# Mutating a minibinder against an Oceanospirillales DUF2147 protein

The target is a DUF2147 domain-containing protein from Oceanospirillales.

Target sequence: MRWIIAFAASFMLLTAHAMPSPEGVWRTIDDDTGEARSLVEIQVVNGELRGHIIEIIQSDLPEDEWYCTKCSGDKEGQPFVGLRILEEMTWSERHGDWRDGTITDPANGREYSARLSVMDDDQSLEVRGFVGFSLIGRTQTWERVE

Starting binder, 78 residues: MLEKIIKRFKKFLKKQGLEASAEPGKLSEENFEEMIDFLENSSPSSFEAYGFSKEKAEELWEILEELGELLKKEREEN

Predicted starting complex, target first:
Amino acid sequence: MRWIIAFAASFMLLTAHAMPSPEGVWRTIDDDTGEARSLVEIQVVNGELRGHIIEIIQSDLPEDEWYCTKCSGDKEGQPFVGLRILEEMTWSERHGDWRDGTITDPANGREYSARLSVMDDDQSLEVRGFVGFSLIGRTQTWERVE
Amino acid sequence: MLEKIIKRFKKFLKKQGLEASAEPGKLSEENFEEMIDFLENSSPSSFEAYGFSKEKAEELWEILEELGELLKKEREEN
Repeated sequence: MRWIIAFAASFMLLTAHAMPSPEGVWRTIDDDTGEARSLVEIQVVNGELRGHIIEIIQSDLPEDEWYCTKCSGDKEGQPFVGLRILEEMTWSERHGDWRDGTITDPANGREYSARLSVMDDDQSLEVRGFVGFSLIGRTQTWERVE
Repeated sequence: MLEKIIKRFKKFLKKQGLEASAEPGKLSEENFEEMIDFLENSSPSSFEAYGFSKEKAEELWEILEELGELLKKEREEN
């Protein structure tokens, strides 16, 4: 009698899964309305996650007002398209997420502390912006485009 | 009472377009320690940097101080 090696084949397919990459293009989803708002390209450069708007899908502002007039510093007055809204995110091995950076809402220029986690499906990104500490904030789920 | 302050906290956050990421009465040790550390090493003015008025920053701070104190007592008793 031959023992079926099918379990051994499944066992041999236990390759180490690559950690899901946050890099790519993500569709931002308004957590109140469920509507897509923009496309954001995320890159990791020298261990730092950054993200910038590459396209506006829907905005409550007319297109001639798609500038971050309420932003501070170098972002003041910059167009929404091209604006870096995710900054200085670093991977935390202990917590299994990207953290210690910020997210900017270009409509009002507010910066929030941020945490990002790529979900197990590799198609969803949990994005949390918070005030002070992580209990106080909002969470959005962005959808991978590419 | 803890339930009362939790309700006040949630109501305040909702009015500001924010929410609690976890149930305040059932915080993990990590989330509780994070809150306490923030209260010990920060001040009401921290919230002004996020766009709160001085009055709203002070109101949120008062809520958090009471919440933190009541949660400390509950954890010490259990």

Every structure and binding outcome here is computed, and nothing has been measured.

## 1. L18V

Is complex formation with the target favoured or disfavoured by L18V?

Result: Disfavoured, by prediction.

Binder L18 sits in the loop after helix 1, against target V131. Valine loses that contact and meets target Y112 and I136 instead. The shorter, branched side chain seems to fit less well, so the starting binder remains the working design.

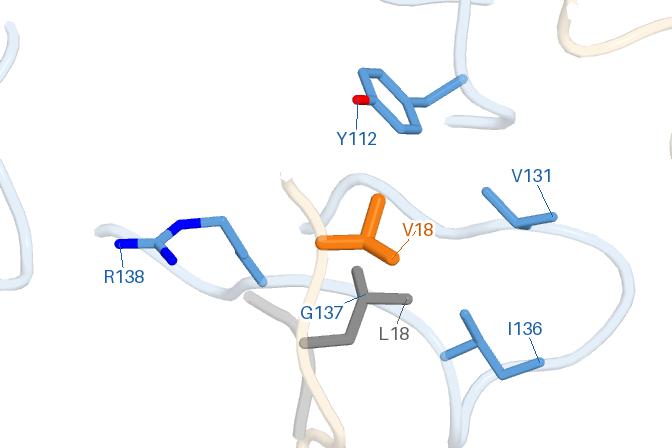
L18V near target Y112, V131 and I136, with the old side chain gray, the new one orange and target residues blue. These views use one predicted model apiece and draw its polar contacts as dashes; the description keeps to bonds found in a majority of the models.

## 2. F9H

Please excuse the basic question, but what does F9H do to affinity for the target?

Result: It reduces predicted affinity.

In helix 1, binder F9 covers target L135 and I136. Histidine holds neither, and despite new contacts elsewhere, binder S21 and E34 lose hydrogen bonds to the target S134 backbone. A smaller, polar ring probably suits this greasy patch poorly. F9 stays.

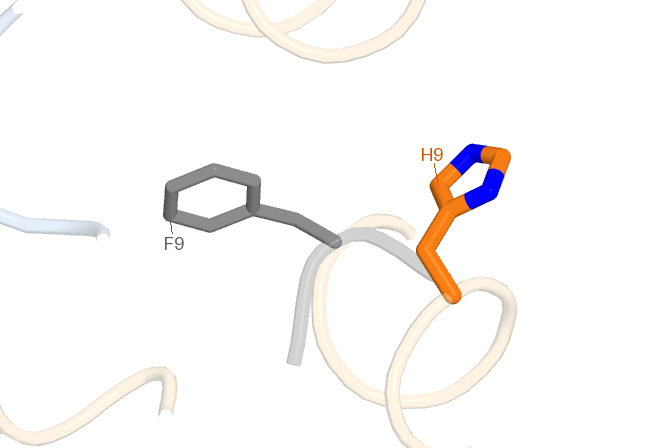
F9H, with the old binder laid onto the new pose.

## 3. L18G

What does L18G do to the binder's affinity for the target?

Result: It lowers the computed affinity.

Without a side chain, this loop position lets go of target V131. Binder E34 and Y50 also lose hydrogen bonds to the target backbone. Glycine likely leaves a gap and loosens the loop, and we keep leucine.

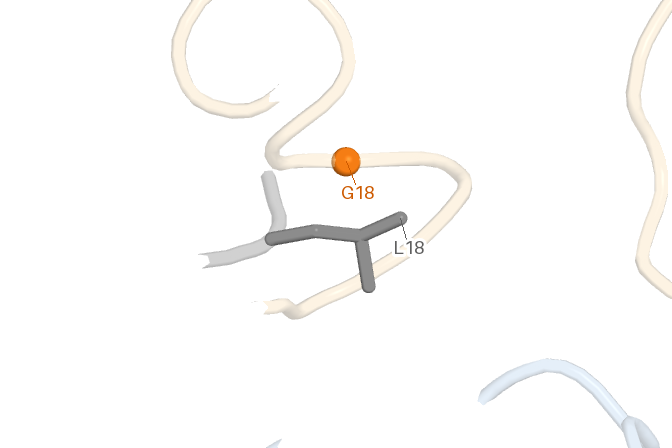
L18G, with the old binder laid onto the new pose.

## 4. L18V + L64Y

If we introduce L18V + L64Y, should we expect the binder to improve?

Result: No, expect a large decline.

Binder L64, in helix 4, normally rests on target F133 and I136, but this variant has no reliable pose from which to read contacts. L18V alone costs less, which suggests that tyrosine adds harm, perhaps by crowding. Neither mutation is kept.

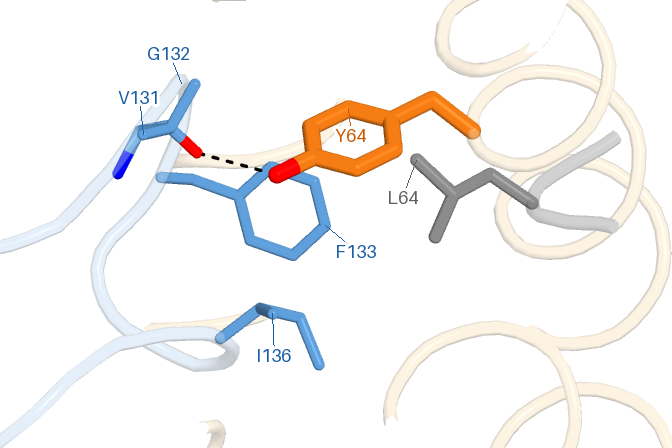
L64Y beside target V131, G132, F133 and I136.

## 5. E19K + E30H

Suppose we make E19K + E30H. What happens to binding?

Result: Little change is predicted.

Binder loop residue E19 lies near the similarly charged target D31. Lysine forms salt bridges with target D31 and D32 but faces the positive target R138, so the effects may cancel. Its backbone hydrogen bond to target G137 persists. Binder position 30, in helix 2, has no lasting contact either way. The working design is unchanged.

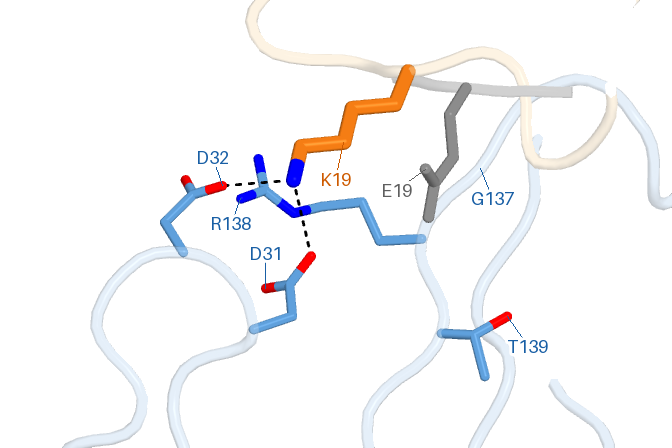
E19K among target D31, D32, G137, R138 and T139.

## 6. L18Y

Can you identify the impact of L18Y on binding strength?

Result: Predicted binding strength increases.

Tyrosine keeps leucine's contact with target V131 and reaches target I136, G137 and R138. Elsewhere, binder E19 no longer sits close to target D31, and binder E30 pairs with target R94, although binder Y50 loses hydrogen bonds. Given the declines with valine and glycine, this site appears to reward a large side chain. L18Y enters the working design.

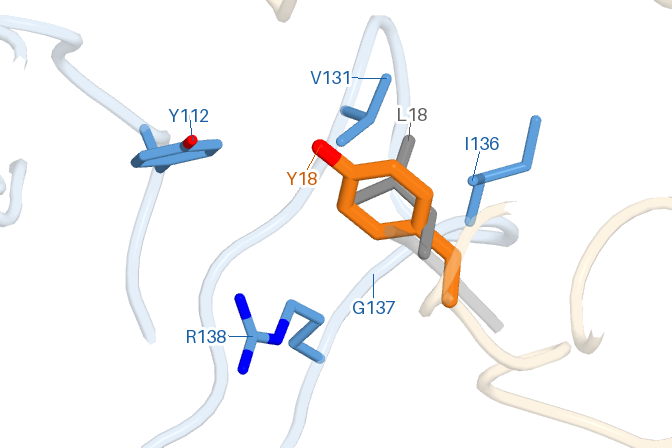
L18Y beside target Y112, V131, I136, G137 and R138.

## 7. L13Y + E19H

Is complex formation favoured or disfavoured by L13Y + E19H?

Result: The model disfavours it.

At binder position 13 in helix 1, tyrosine touches target I136 just as leucine does. Binder H19 keeps the backbone bond to target G137 and trades a hydrogen bond with target T139 for one with target R128. Binder F47 loses target V131 and I136, hinting at disturbed hydrophobic packing. Either mutation could be responsible, and both are dropped.

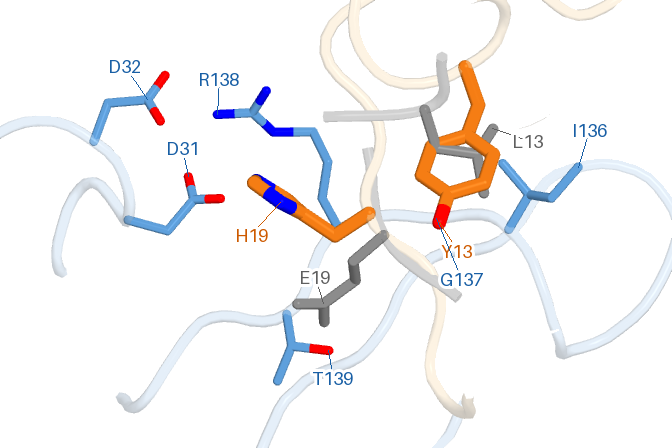
L13Y + E19H near target D31, D32, I136, R138 and T139.

## 8. L13F + A22F

Here is a basic question: what does L13F + A22F do to affinity?

Result: It sharply reduces modelled affinity.

Binder F13 still meets target I136, and in the loop F22 presses on target L135, which alanine only grazes. However, neighbouring binder S21 loses its packing on target L135 and its hydrogen bond to the target S134 backbone. The added bulk may displace the loop, though we cannot say which ring matters. Neither is retained.

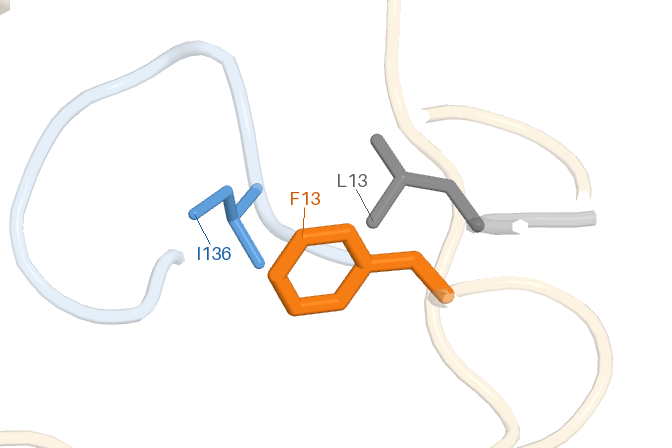
L13F beside target I136.

## 9. F38Y

What does F38Y do to the binder's affinity?

Result: Nothing meaningful; predicted affinity holds steady.

Either ring at this helix 2 position lies against target G132 and F133. The added hydroxyl finds no hydrogen-bond partner on the target, and binder F47 slips off target I136 without evident cost. We keep F38.

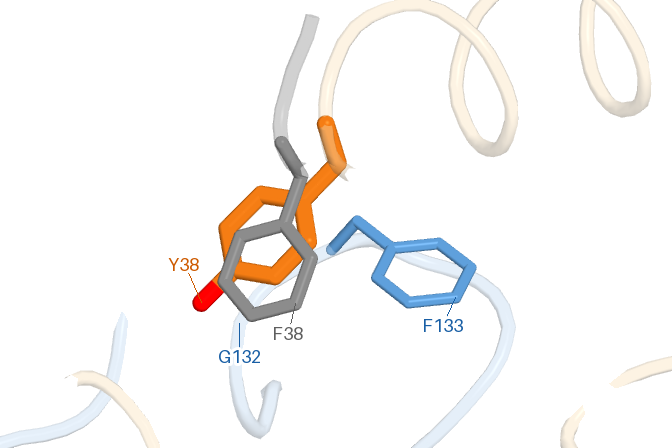
F38Y against target G132 and F133.

## 10. L13F + Y18F

If we introduce L13F + Y18F, should we expect an improvement?

Result: No, a steep decline is expected.

The variant cannot be placed confidently on the target, so contacts offer no explanation. Each variant with a ring at binder position 13 has declined, which casts suspicion on extra bulk beside target I136. Each also carries a second mutation, here the removal of binder Y18's hydroxyl, so the cause stays open. The working design stands.

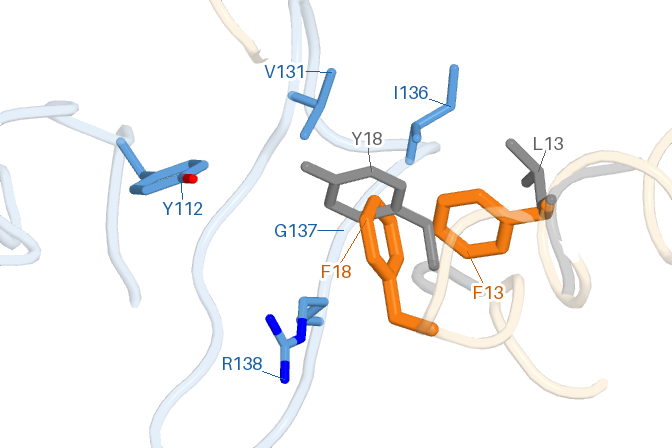
L13F + Y18F laid onto the earlier design's pose, near target Y112, V131, I136 and R138.

## 11. A49Y + Y50F

Suppose A49Y + Y50F goes into the binder. What happens to its binding?

Result: It is predicted to improve.

In helix 3, binder A49 offers only a backbone hydrogen bond to target R110. Tyrosine keeps it, lies against that arginine and hydrogen-bonds to the target E111 backbone. Binder F50 preserves the packing on target Y112 and V131 and adds its own backbone bond to target R110. The pair plausibly extends the interface along this strand, and both mutations are carried forward, their separate contributions unknown.

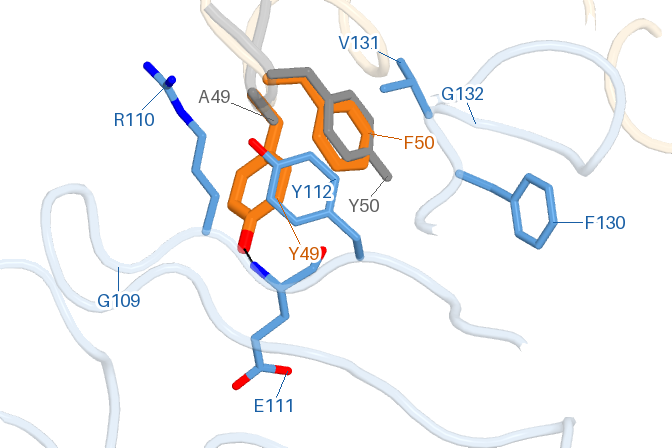
A49Y + Y50F beside target R110, E111, Y112 and V131.

## 12. Q16H

What impact does Q16H have on binding strength?

Result: Computed binding strength is essentially unaffected.

Neither glutamine nor histidine at this helix 1 position stays in touch with the target, which probably explains the indifference. Q16 remains.

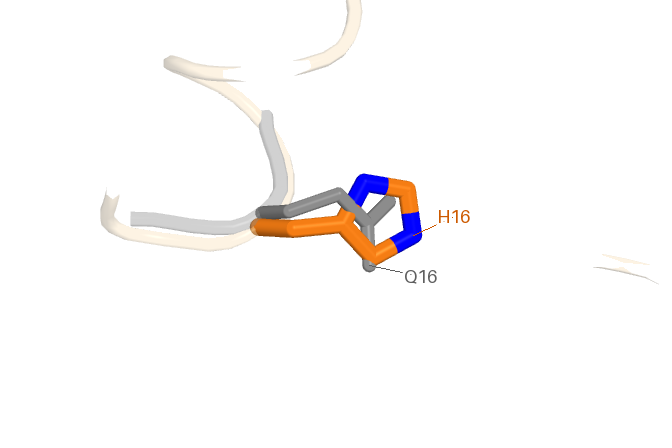
Q16H, with no target residue close enough to be drawn.

## 13. L13T + Y18L

Does L13T + Y18L favour or disfavour complex formation?

Result: It is predicted to disfavour it strongly.

Small, polar threonine at binder position 13 loses target I136. Binder L18 still reaches target I136, G137 and R138, but not V131. Binder F47 also leaves target I136, and binder S21 loses a hydrogen bond to the target L135 backbone. Shrinking both side chains seems to uncover the hydrophobic patch, and we adopt neither change.

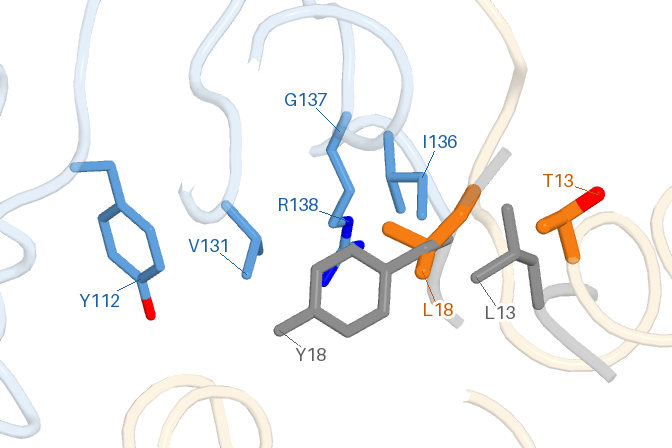
L13T + Y18L near target Y112, V131, I136, G137 and R138.

## 14. F50L + L64M

Forgive a simple question, but what does F50L + L64M do to affinity?

Result: It greatly reduces expected affinity.

Binder L50 still touches target Y112 and V131 but loses the backbone bond to target R110, while binder Y49 loses its packing on that arginine and its bond to target E111. In helix 4, binder M64 holds target F133 but not I136. Both substitutions are hydrophobic, so shape appears to matter as well as greasiness. F50 and L64 stay.

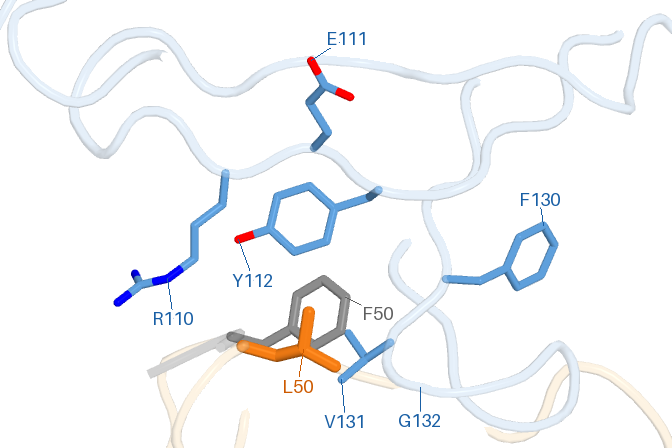
F50L beside target R110, E111, Y112 and V131.

## 15. E77Q

What does E77Q do to affinity for the target?

Result: Nothing of note, according to the prediction.

This residue near the binder's C-terminus makes no persistent target contact, charged or neutral, so there is presumably little to gain or lose. We leave it as glutamate.

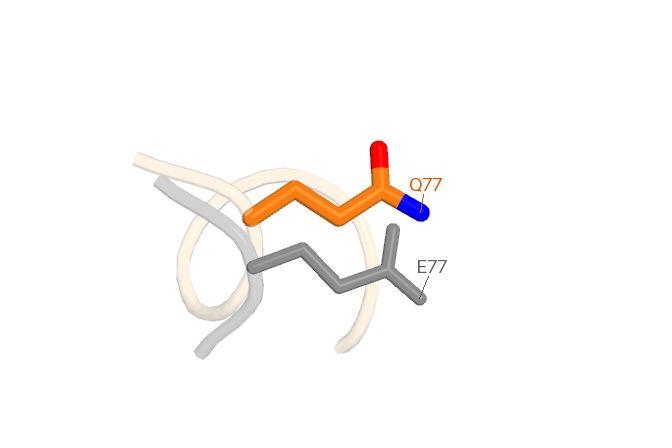
E77Q, with no target residue near enough to be drawn.

## 16. S21Q + E23D

Should we expect the binder to improve with S21Q + E23D?

Result: Yes, improvement is expected.

Binder loop residue S21 hydrogen-bonds to the backbone of target S134 and L135. The longer glutamine keeps the backbone-to-backbone bond with target L135, hydrogen-bonds to target R128 and T139, and lies along target F130, L135, I136 and G137. Binder Y18 gives up target I136, and binder position 23 has no stable contact before or after. The new contacts centre on Q21, but it is never tested alone. Both mutations join the working design.

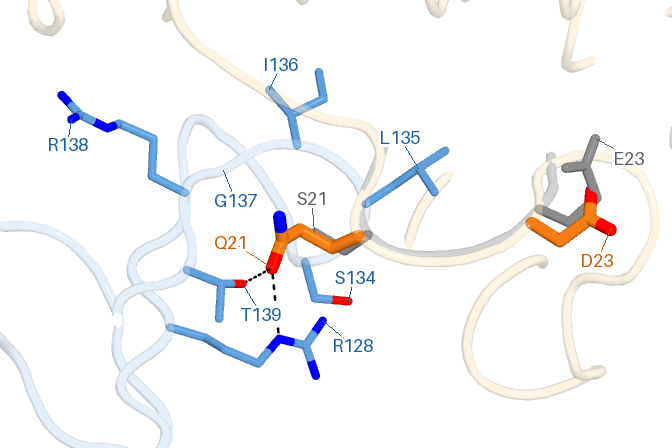
S21Q + E23D near target R128, S134, L135, I136, G137 and T139.

## 17. E19S + F52Y

Suppose we introduce E19S + F52Y. What happens to binding?

Result: It is predicted to weaken greatly.

In the working design, binder E19 bonds to target G137 through its backbone, and binder loop residue F52 only brushes target V131. The variant yields no dependable pose, and those modest contacts do not explain so large a fall. Both mutations are set aside.

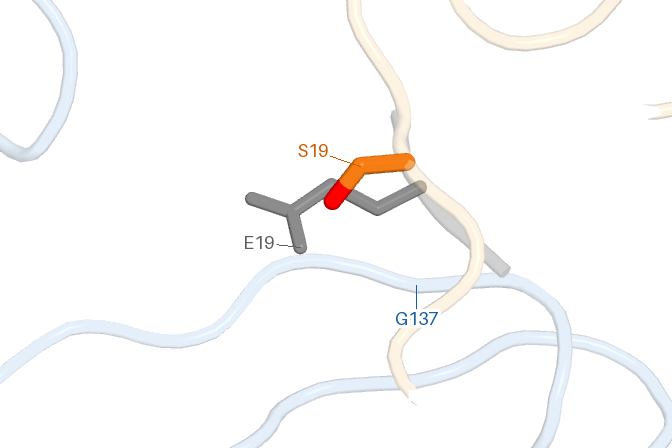
E19S beside target G137.

## What this target wants from a binder

The best design is variant 16, which carries L18Y + S21Q + E23D + A49Y + Y50F. It has a confidently modelled interface and is predicted to bind far better than the starting binder.

Final sequence: MLEKIIKRFKKFLKKQGYEAQADPGKLSEENFEEMIDFLENSSPSSFEYFGFSKEKAEELWEILEELGELLKKEREEN

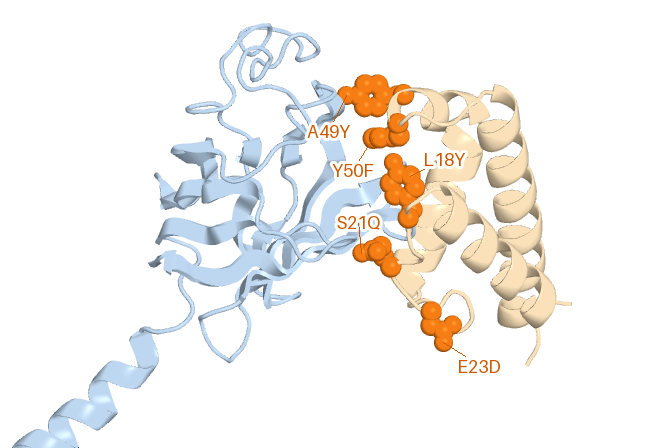
The final complex, with the target pale blue, the binder pale orange and side chains that differ from the start as orange spheres.

The predictions favour close hydrophobic cover over the target stretch from V131 to I136. Binder F9, L13, F47, L60 and L64 converge on target I136, while binder M35, F38 and L64 surround target F133. Binder position 18 does best with tyrosine, which spans target V131, G137 and R138.

Around that core, they favour the binder pair Y49 and F50 along target R110 to Y112, and a longer polar side chain, binder Q21, reaching target R128 and T139. Backbone bonds from binder positions 19 and 21 tie the loop to target G137 and L135. In helix 2, binder E30 pairs with target R94, and binder E34 hydrogen-bonds to target S134.

The predictions argue against histidine at binder position 9 and small residues at 18. Less certainly, since these mutations come only in pairs, they discourage replacing L13 or L64, shrinking F50 or adding bulk at 22. Swapping side chains that do not contact the target, as at binder positions 16 and 77, brings no predicted gain.